The target was the FaeA-like protein from Halobacteria.

Target sequence: MEQTSGDVTHPEEDYLDAVRAHAPASTKEVADAVGVTRQGADYRLRQMESDGEVESKMVGNSLVWMIIDDE

Starting binder: PSEKKKEIAKIFLKKYKSIKGLSIKEQIKEMNKLWDKYEDDIQAVLNEAIKILGAKPEPVPEGESEDEVFKKAMDFYVKLLEKYLA

Predicted complex (target, then binder):
Amino acid sequence: MEQTSGDVTHPEEDYLDAVRAHAPASTKEVADAVGVTRQGADYRLRQMESDGEVESKMVGNSLVWMIIDDE
Amino acid sequence: PSEKKKEIAKIFLKKYKSIKGLSIKEQIKEMNKLWDKYEDDIQAVLNEAIKILGAKPEPVPEGESEDEVFKKAMDFYVKLLEKYLA
Repeated sequence: MEQTSGDVTHPEEDYLDAVRAHAPASTKEVADAVGVTRQGADYRLRQMESDGEVESKMVGNSLVWMIIDDE
Repeated sequence: PSEKKKEIAKIFLKKYKSIKGLSIKEQIKEMNKLWDKYEDDIQAVLNEAIKILGAKPEPVPEGESEDEVFKKAMDFYVKLLEKYLA
């Protein structure tokens, strides 16, 4: 890596691990597990959803995240 | 969309505009107060706005700090909700 700081953002795998551990996972649970803000986690999770790696669902009035394909 | 979702979008935008001149650390603290009160409602309006507008978050560039990710998130939500209310 030619840049100064190595790993300043968390890789997608950290988010996938957090979702797996807590599924159906709240955004707060993911944020706490990864060590980021809830807003940052929400943004990354929505990006990953658009890429087909996670899905979200409203359960009652709360949003939860799940892995799309765990087989 | 209900009048509640439009109200939540307005609350979000008003809050962020009032605090975006602060440091990122202080912005996070202030937005966490909003999330503590309205997180479910905010998530619902973001979901609806994304679905209606076909919005897609931008990729996070290599070398971004987590503070920059927060800023990207806020910029995305603001643009999205302004279009949602337009």

All structures and binding outcomes here were predicted by computation, not measured.

## Candidate 1

The substitutions were L to P at position 46, E to N at 62 and F to H at 70. Binder L46 had rested against target R46, and F70 against target Q39. Compared with the starting design, the set was predicted to reduce affinity. Both contacts became marginal, and proline may have distorted the binder's second helix.

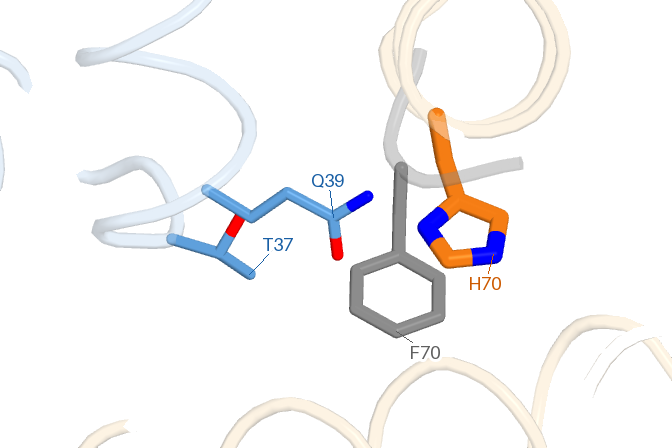
F to H at position 70 near target T37 and Q39, with the old side chain gray, the new one orange and target residues blue. Dashes in these pictures mark polar contacts in a single prediction; the text goes by what most predictions agree on, which may be fewer bonds.

## Candidate 2

This candidate changed N to Q at position 32, E to M at 64 and A to L at 73. N32 had hydrogen-bonded to target R38 and Q39, and A73 touched target Y43. Modelled binding was essentially unaffected. Q32 instead lay against target T37, while L73 added contact with Q39, perhaps offsetting the lost bonds.

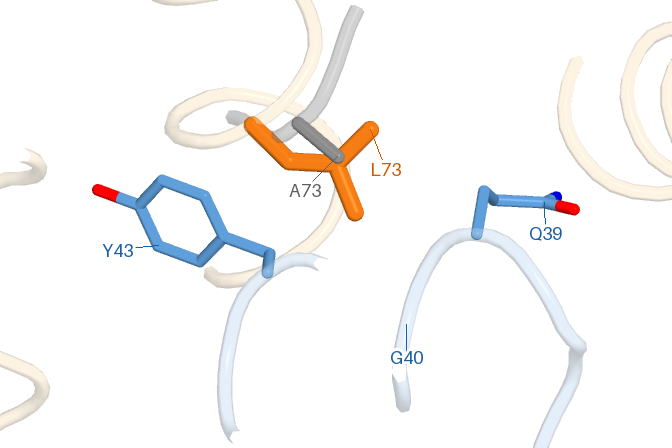
A to L at position 73, with target Q39, G40 and Y43.

## Candidate 3

Next came E to G at position 39, N to T at 47 and A to I at 73. E39 had formed a salt bridge with target R38, N47 bonded to target R46, and A73 touched target Y43. The variant was predicted to bind better and became the best design so far. The bridge vanished, T47 kept its bond, and I73 reached both Q39 and Y43. Fuller hydrophobic packing may have helped, though leucine had made similar contacts without a net gain.

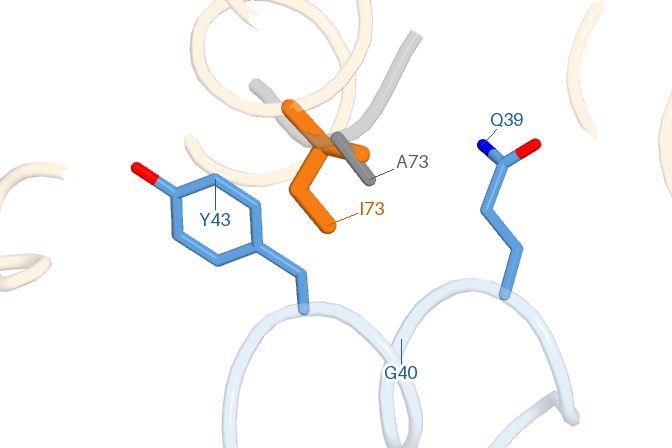
A to I at position 73, with target Q39, G40 and Y43.

## Candidate 4

The changes were N to Q at position 32, D to E at 40 and K to R at 72. The old residues had touched target T37, S62 and, faintly, Y43, respectively. The computed outcome was no real change. These conservative replacements kept the same partners, including the hydrogen bond from position 40 to S62.

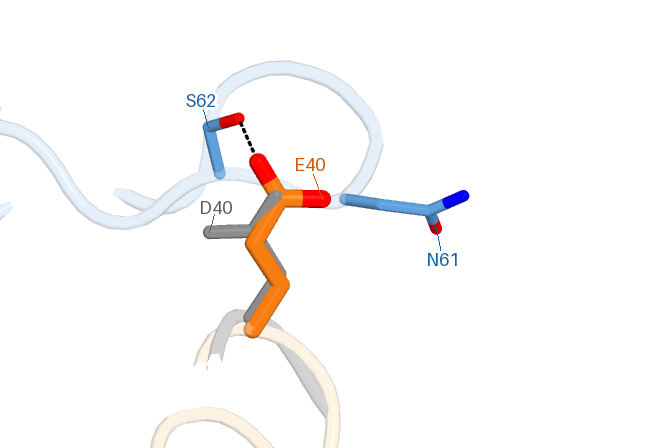
D to E at position 40, with target N61 and S62.

## Candidate 5

This candidate carried D to Q at position 40, E to I at 64 and E to F at 66. D40 had bonded to target S62, and both glutamates grazed the target's N-terminal loop. Together, the substitutions reduced predicted binding. Q40 kept the bond and F66 reached target S5, so the contacts offered little explanation, although removing three negative charges may have mattered.

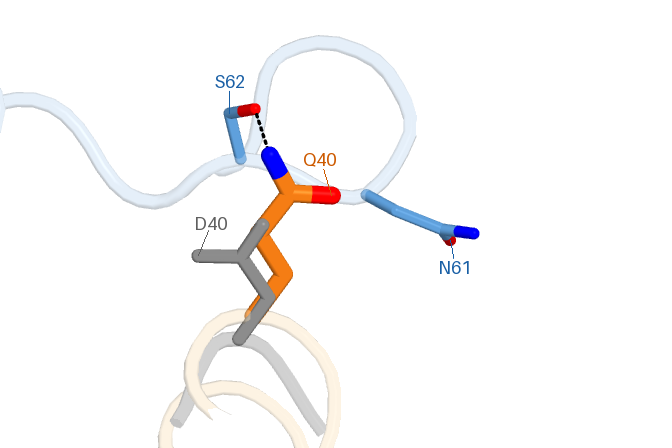
D to Q at position 40, with target N61 and S62.

## Candidate 6

The substitutions were E to V at position 64, F to D at 70 and Y to K at 77. E64 and F70 had made only glancing contacts, while Y77 lay against target Q39 and Y43 and bonded to target D42. Predicted affinity fell sharply against the best design so far. K77 gained a salt bridge with D42 but left Y43, and V64 and D70 had no lasting partners. Replacing two aromatics with charges may have unsettled the binder's third helix.

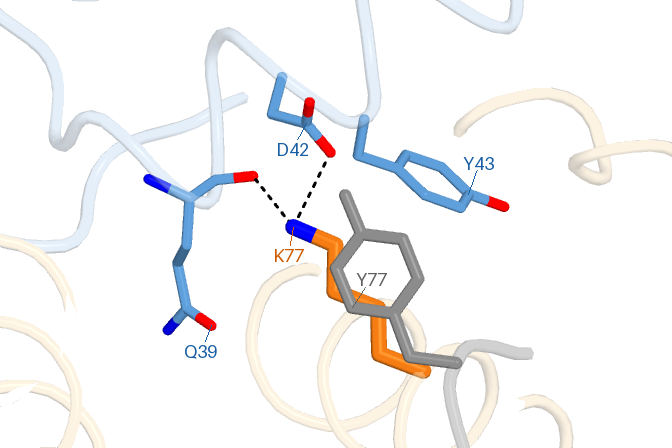
Y to K at position 77, with target Q39, D42 and Y43.

## Candidate 7

The binder's loop received E to Y at position 58, E to F at 62 and E to D at 64. E58 had bonded through its backbone to target Y43, and the others brushed target T9. Modelled binding held steady. F62 met target R44 without evident benefit, and Y58 kept the bond, which needed no particular side chain.

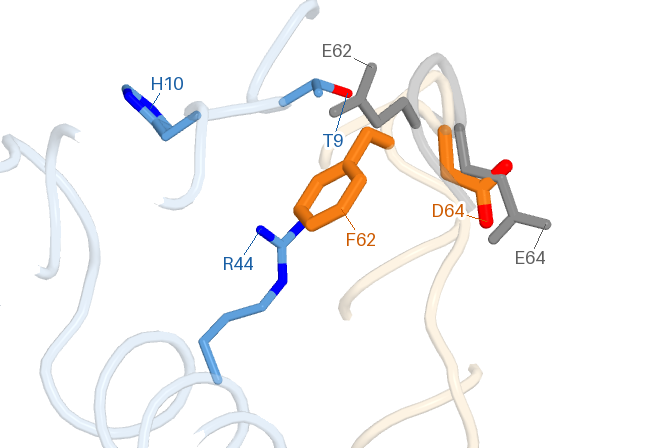
E to F at position 62 and E to D at 64, with target T9, H10 and R44.

## Candidate 8

This candidate combined W to Y at position 35, E to Q at 58 and E to G at 64. W35 had spanned target R38, Q39 and D42, also hydrogen-bonding to Q39. The variant was expected to be much less able to bind. Y35 touched only Q39, while the loop contacts persisted, making loss of the broad indole ring the likeliest cause.

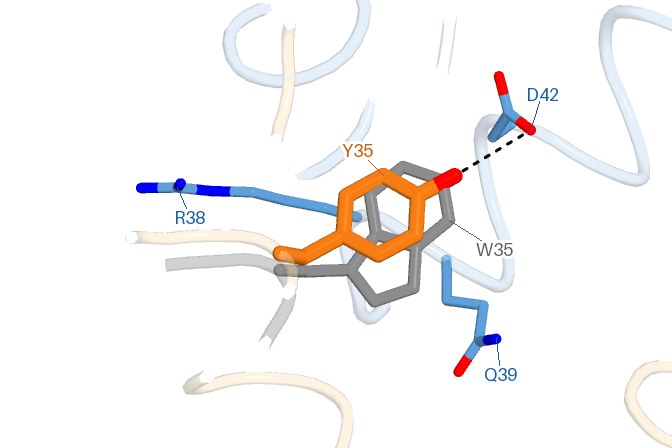
W to Y at position 35, with target R38, Q39 and D42.

## Candidate 9

The changes were E to R at position 7, E to K at 58 and Y to M at 77. E7 had been off the interface, E58 bonded to target Y43, and Y77 engaged target Q39, D42 and Y43. The predicted outcome was little change. K58 kept the backbone bond and M77 touched only Q39, suggesting that tyrosine's extra contacts were dispensable.

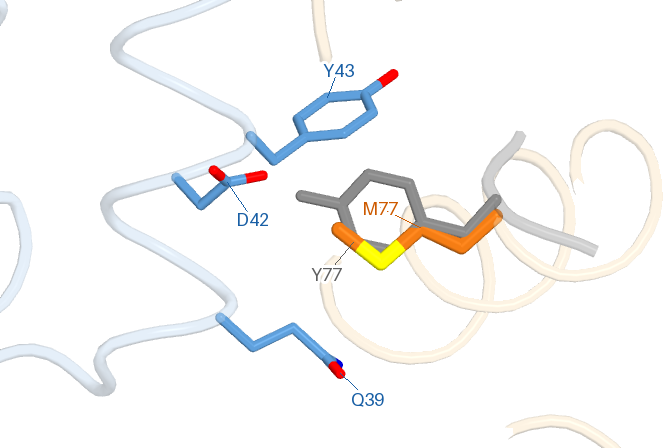
Y to M at position 77, with target Q39, D42 and Y43.

## Candidate 10

Here the substitutions were I to V at position 50, P to L at 57 and F to I at 76. I50 had leaned on target R46, P57 on target Y43, R46 and Q47, and F76 on Y43. Computed binding declined. V50 no longer reached R46 and L57 lost Q47, so packing along this target helix probably loosened.

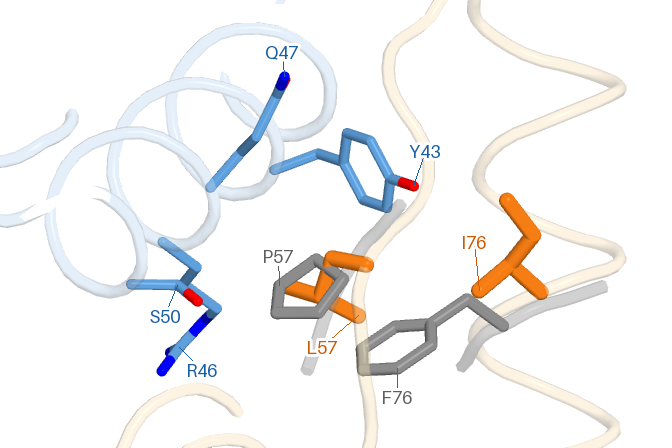
P to L at position 57 and F to I at 76, with target Y43, R46, Q47 and S50.

## Candidate 11

This candidate changed D to P at position 36, D to Y at 40 and I to T at 73. D36 had paired with target R38, D40 bonded to target S62, and I73 sat against target Q39 and Y43. Affinity was predicted to drop far below that of the best design so far. The salt bridge and hydrogen bond disappeared, and binder W35 lost Q39. T73 kept its partners, so lost charges or a proline-distorted helix seemed likelier causes.

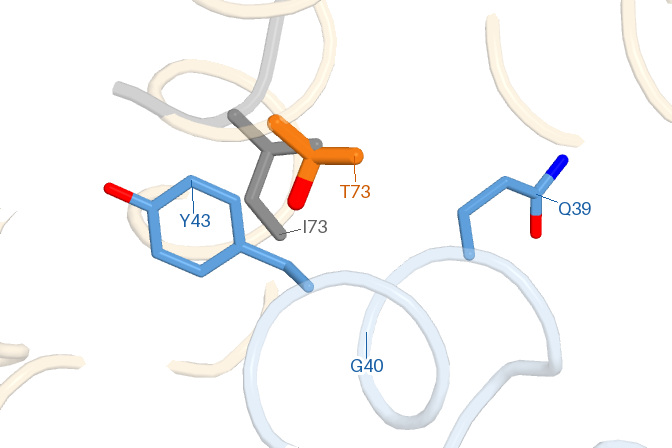
I to T at position 73, with target Q39, G40 and Y43.

## Candidate 12

Next were Q to E at position 43, E to K at 58 and Y to Q at 77. Binder Q43 had contacted target T27, D42, R46 and L63, E58 bonded to target Y43, and Y77 engaged target Q39, D42 and Y43. The set improved modelled binding and was carried forward. E43 added a salt bridge with target R38, plausibly outweighing repulsion from D42, while Q77 bonded to Q39. The bridge was an attractive explanation, but it was not tested alone.

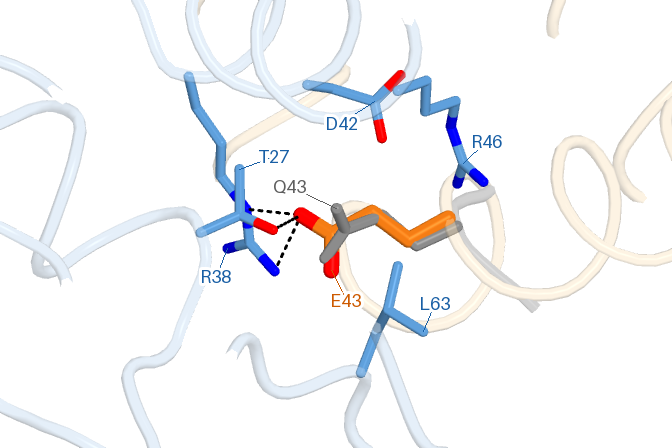
Q to E at position 43, with target T27, R38, D42, R46 and L63.

## Candidate 13

The substitutions were K to L at position 5, P to K at 61 and K to Q at 72. Only P61 had touched the target, lightly, at T9. The variant was predicted to bind better and became the best design so far. Q72 made the only new contact, a hydrogen bond to target Y43, which may have contributed.

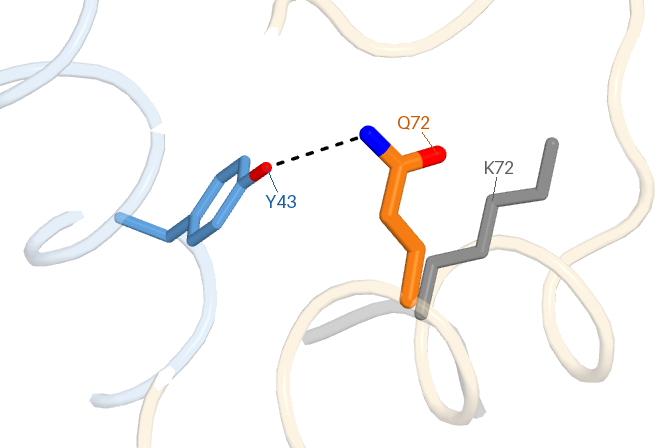
K to Q at position 72, with target Y43.

## Candidate 14

The changes were K to E at position 14, E to G at 43 and T to S at 47. K14 had been off the interface, E43 engaged target T27, R38 and L63, and both E43 and T47 bonded to target R46. The computed outcome was a decline. The R46 bonds survived, but glycine gave up every side-chain contact at 43, the probable cost.

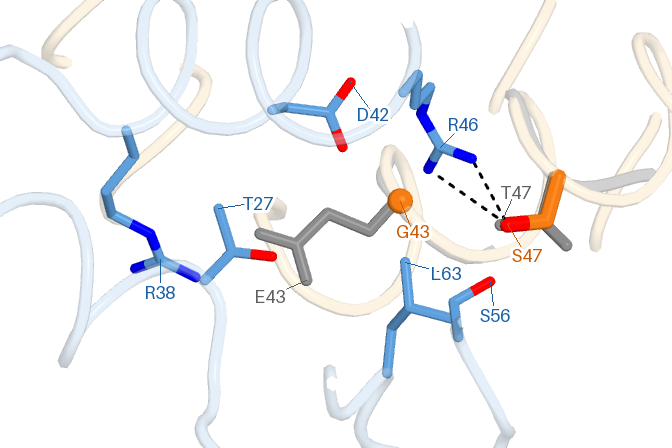
E to G at position 43 and T to S at 47, with target T27, R38, D42, R46, S56 and L63.

## Candidate 15

This candidate carried I to R at position 50, E to I at 62 and E to I at 64. I50 had rested on target R46, while the glutamates skimmed target T9 and V8. Predicted binding weakened. R50 gained a salt bridge with target E49 and a bond to target S50, but traded hydrophobic packing for a like charge beside R46, possibly a net loss.

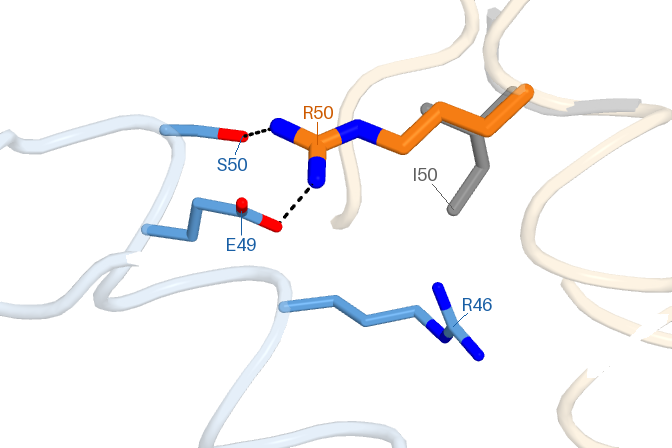
I to R at position 50, with target R46, E49 and S50.

## Candidate 16

The substitutions were K to V at position 58, F to Y at 70 and I to F at 73. K58 had bonded to target Y43, F70 grazed target Q39, and I73 touched both. Relative to the best design so far, predicted affinity fell. No contacts were lost and F73 also reached target G40, so the cause was unclear, though the ring may have been too bulky.

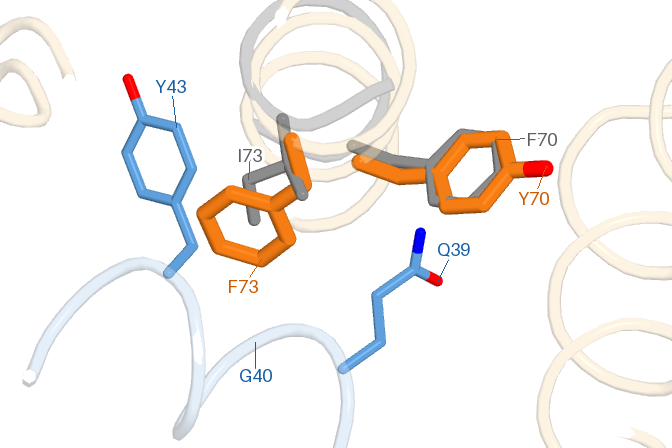
I to F at position 73 and F to Y at 70, with target Q39, G40 and Y43.

## Candidate 17

This candidate changed I to Y at position 50, P to L at 59 and Q to H at 77. I50 had touched target R46, P59 touched target Q47, and Q77 bonded to target Q39. Modelled binding was impaired. All three kept their neighbours, but the hydrogen bonds from 77 to Q39 and from binder Q72 to target Y43 were lost, which may explain the decline.

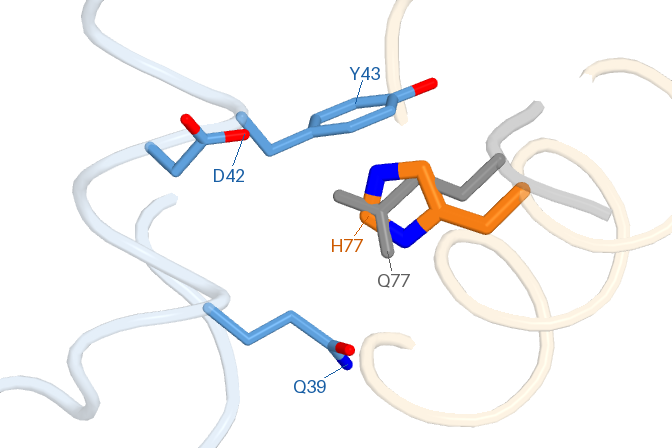
Q to H at position 77, with target Q39, D42 and Y43.

## What the predictions favored

The best design overall was candidate 13, which included the substitutions of candidates 3 and 12 and was predicted to bind far better than the start.

Final binder: PSEKLKEIAKIFLKKYKSIKGLSIKEQIKEMNKLWDKYGDDIEAVLTEAIKILGAKPKPVKEGESEDEVFKQIMDFQVKLLEKYLA

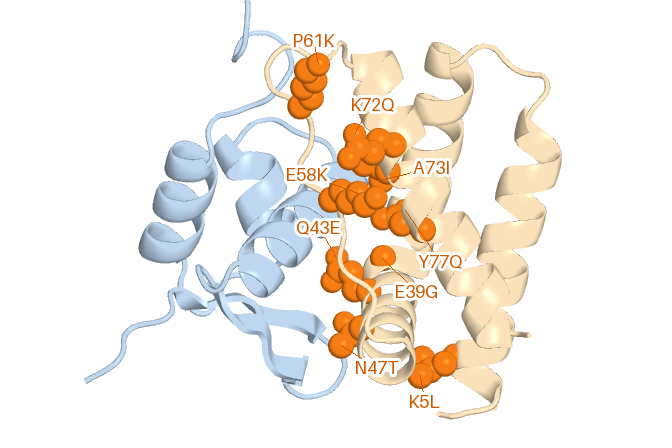
The final complex, with the target pale blue, the binder pale orange and side chains that differ from the start as orange spheres.

The interface centered on the target helix bearing R38, Q39, D42, Y43, R46 and Q47. Substitutions came in groups, so individual preferences remained inferences.

On the binder's second helix, the predictions favored tryptophan at 35 across target R38, Q39 and D42, and acidic residues at 40 and 43 facing R38. Against target R46, they favored a hydrogen-bonding residue at 47 and isoleucine at 50. Around target Y43 and Q39, they favored a medium-sized hydrophobic residue at 73, phenylalanine at 76, and glutamines at 72 and 77. In the binder's loop, prolines at 57 and 59 lay against target Q47, while 58 bonded through its backbone and accepted varied side chains.

The predictions disfavored sets that put proline in the second helix, shrank binder W35 or E43, removed the charge at 40, replaced I50 or F70, or placed an aromatic at 73. Hydrophobic substitutions at 62 to 66 brought no predicted gain.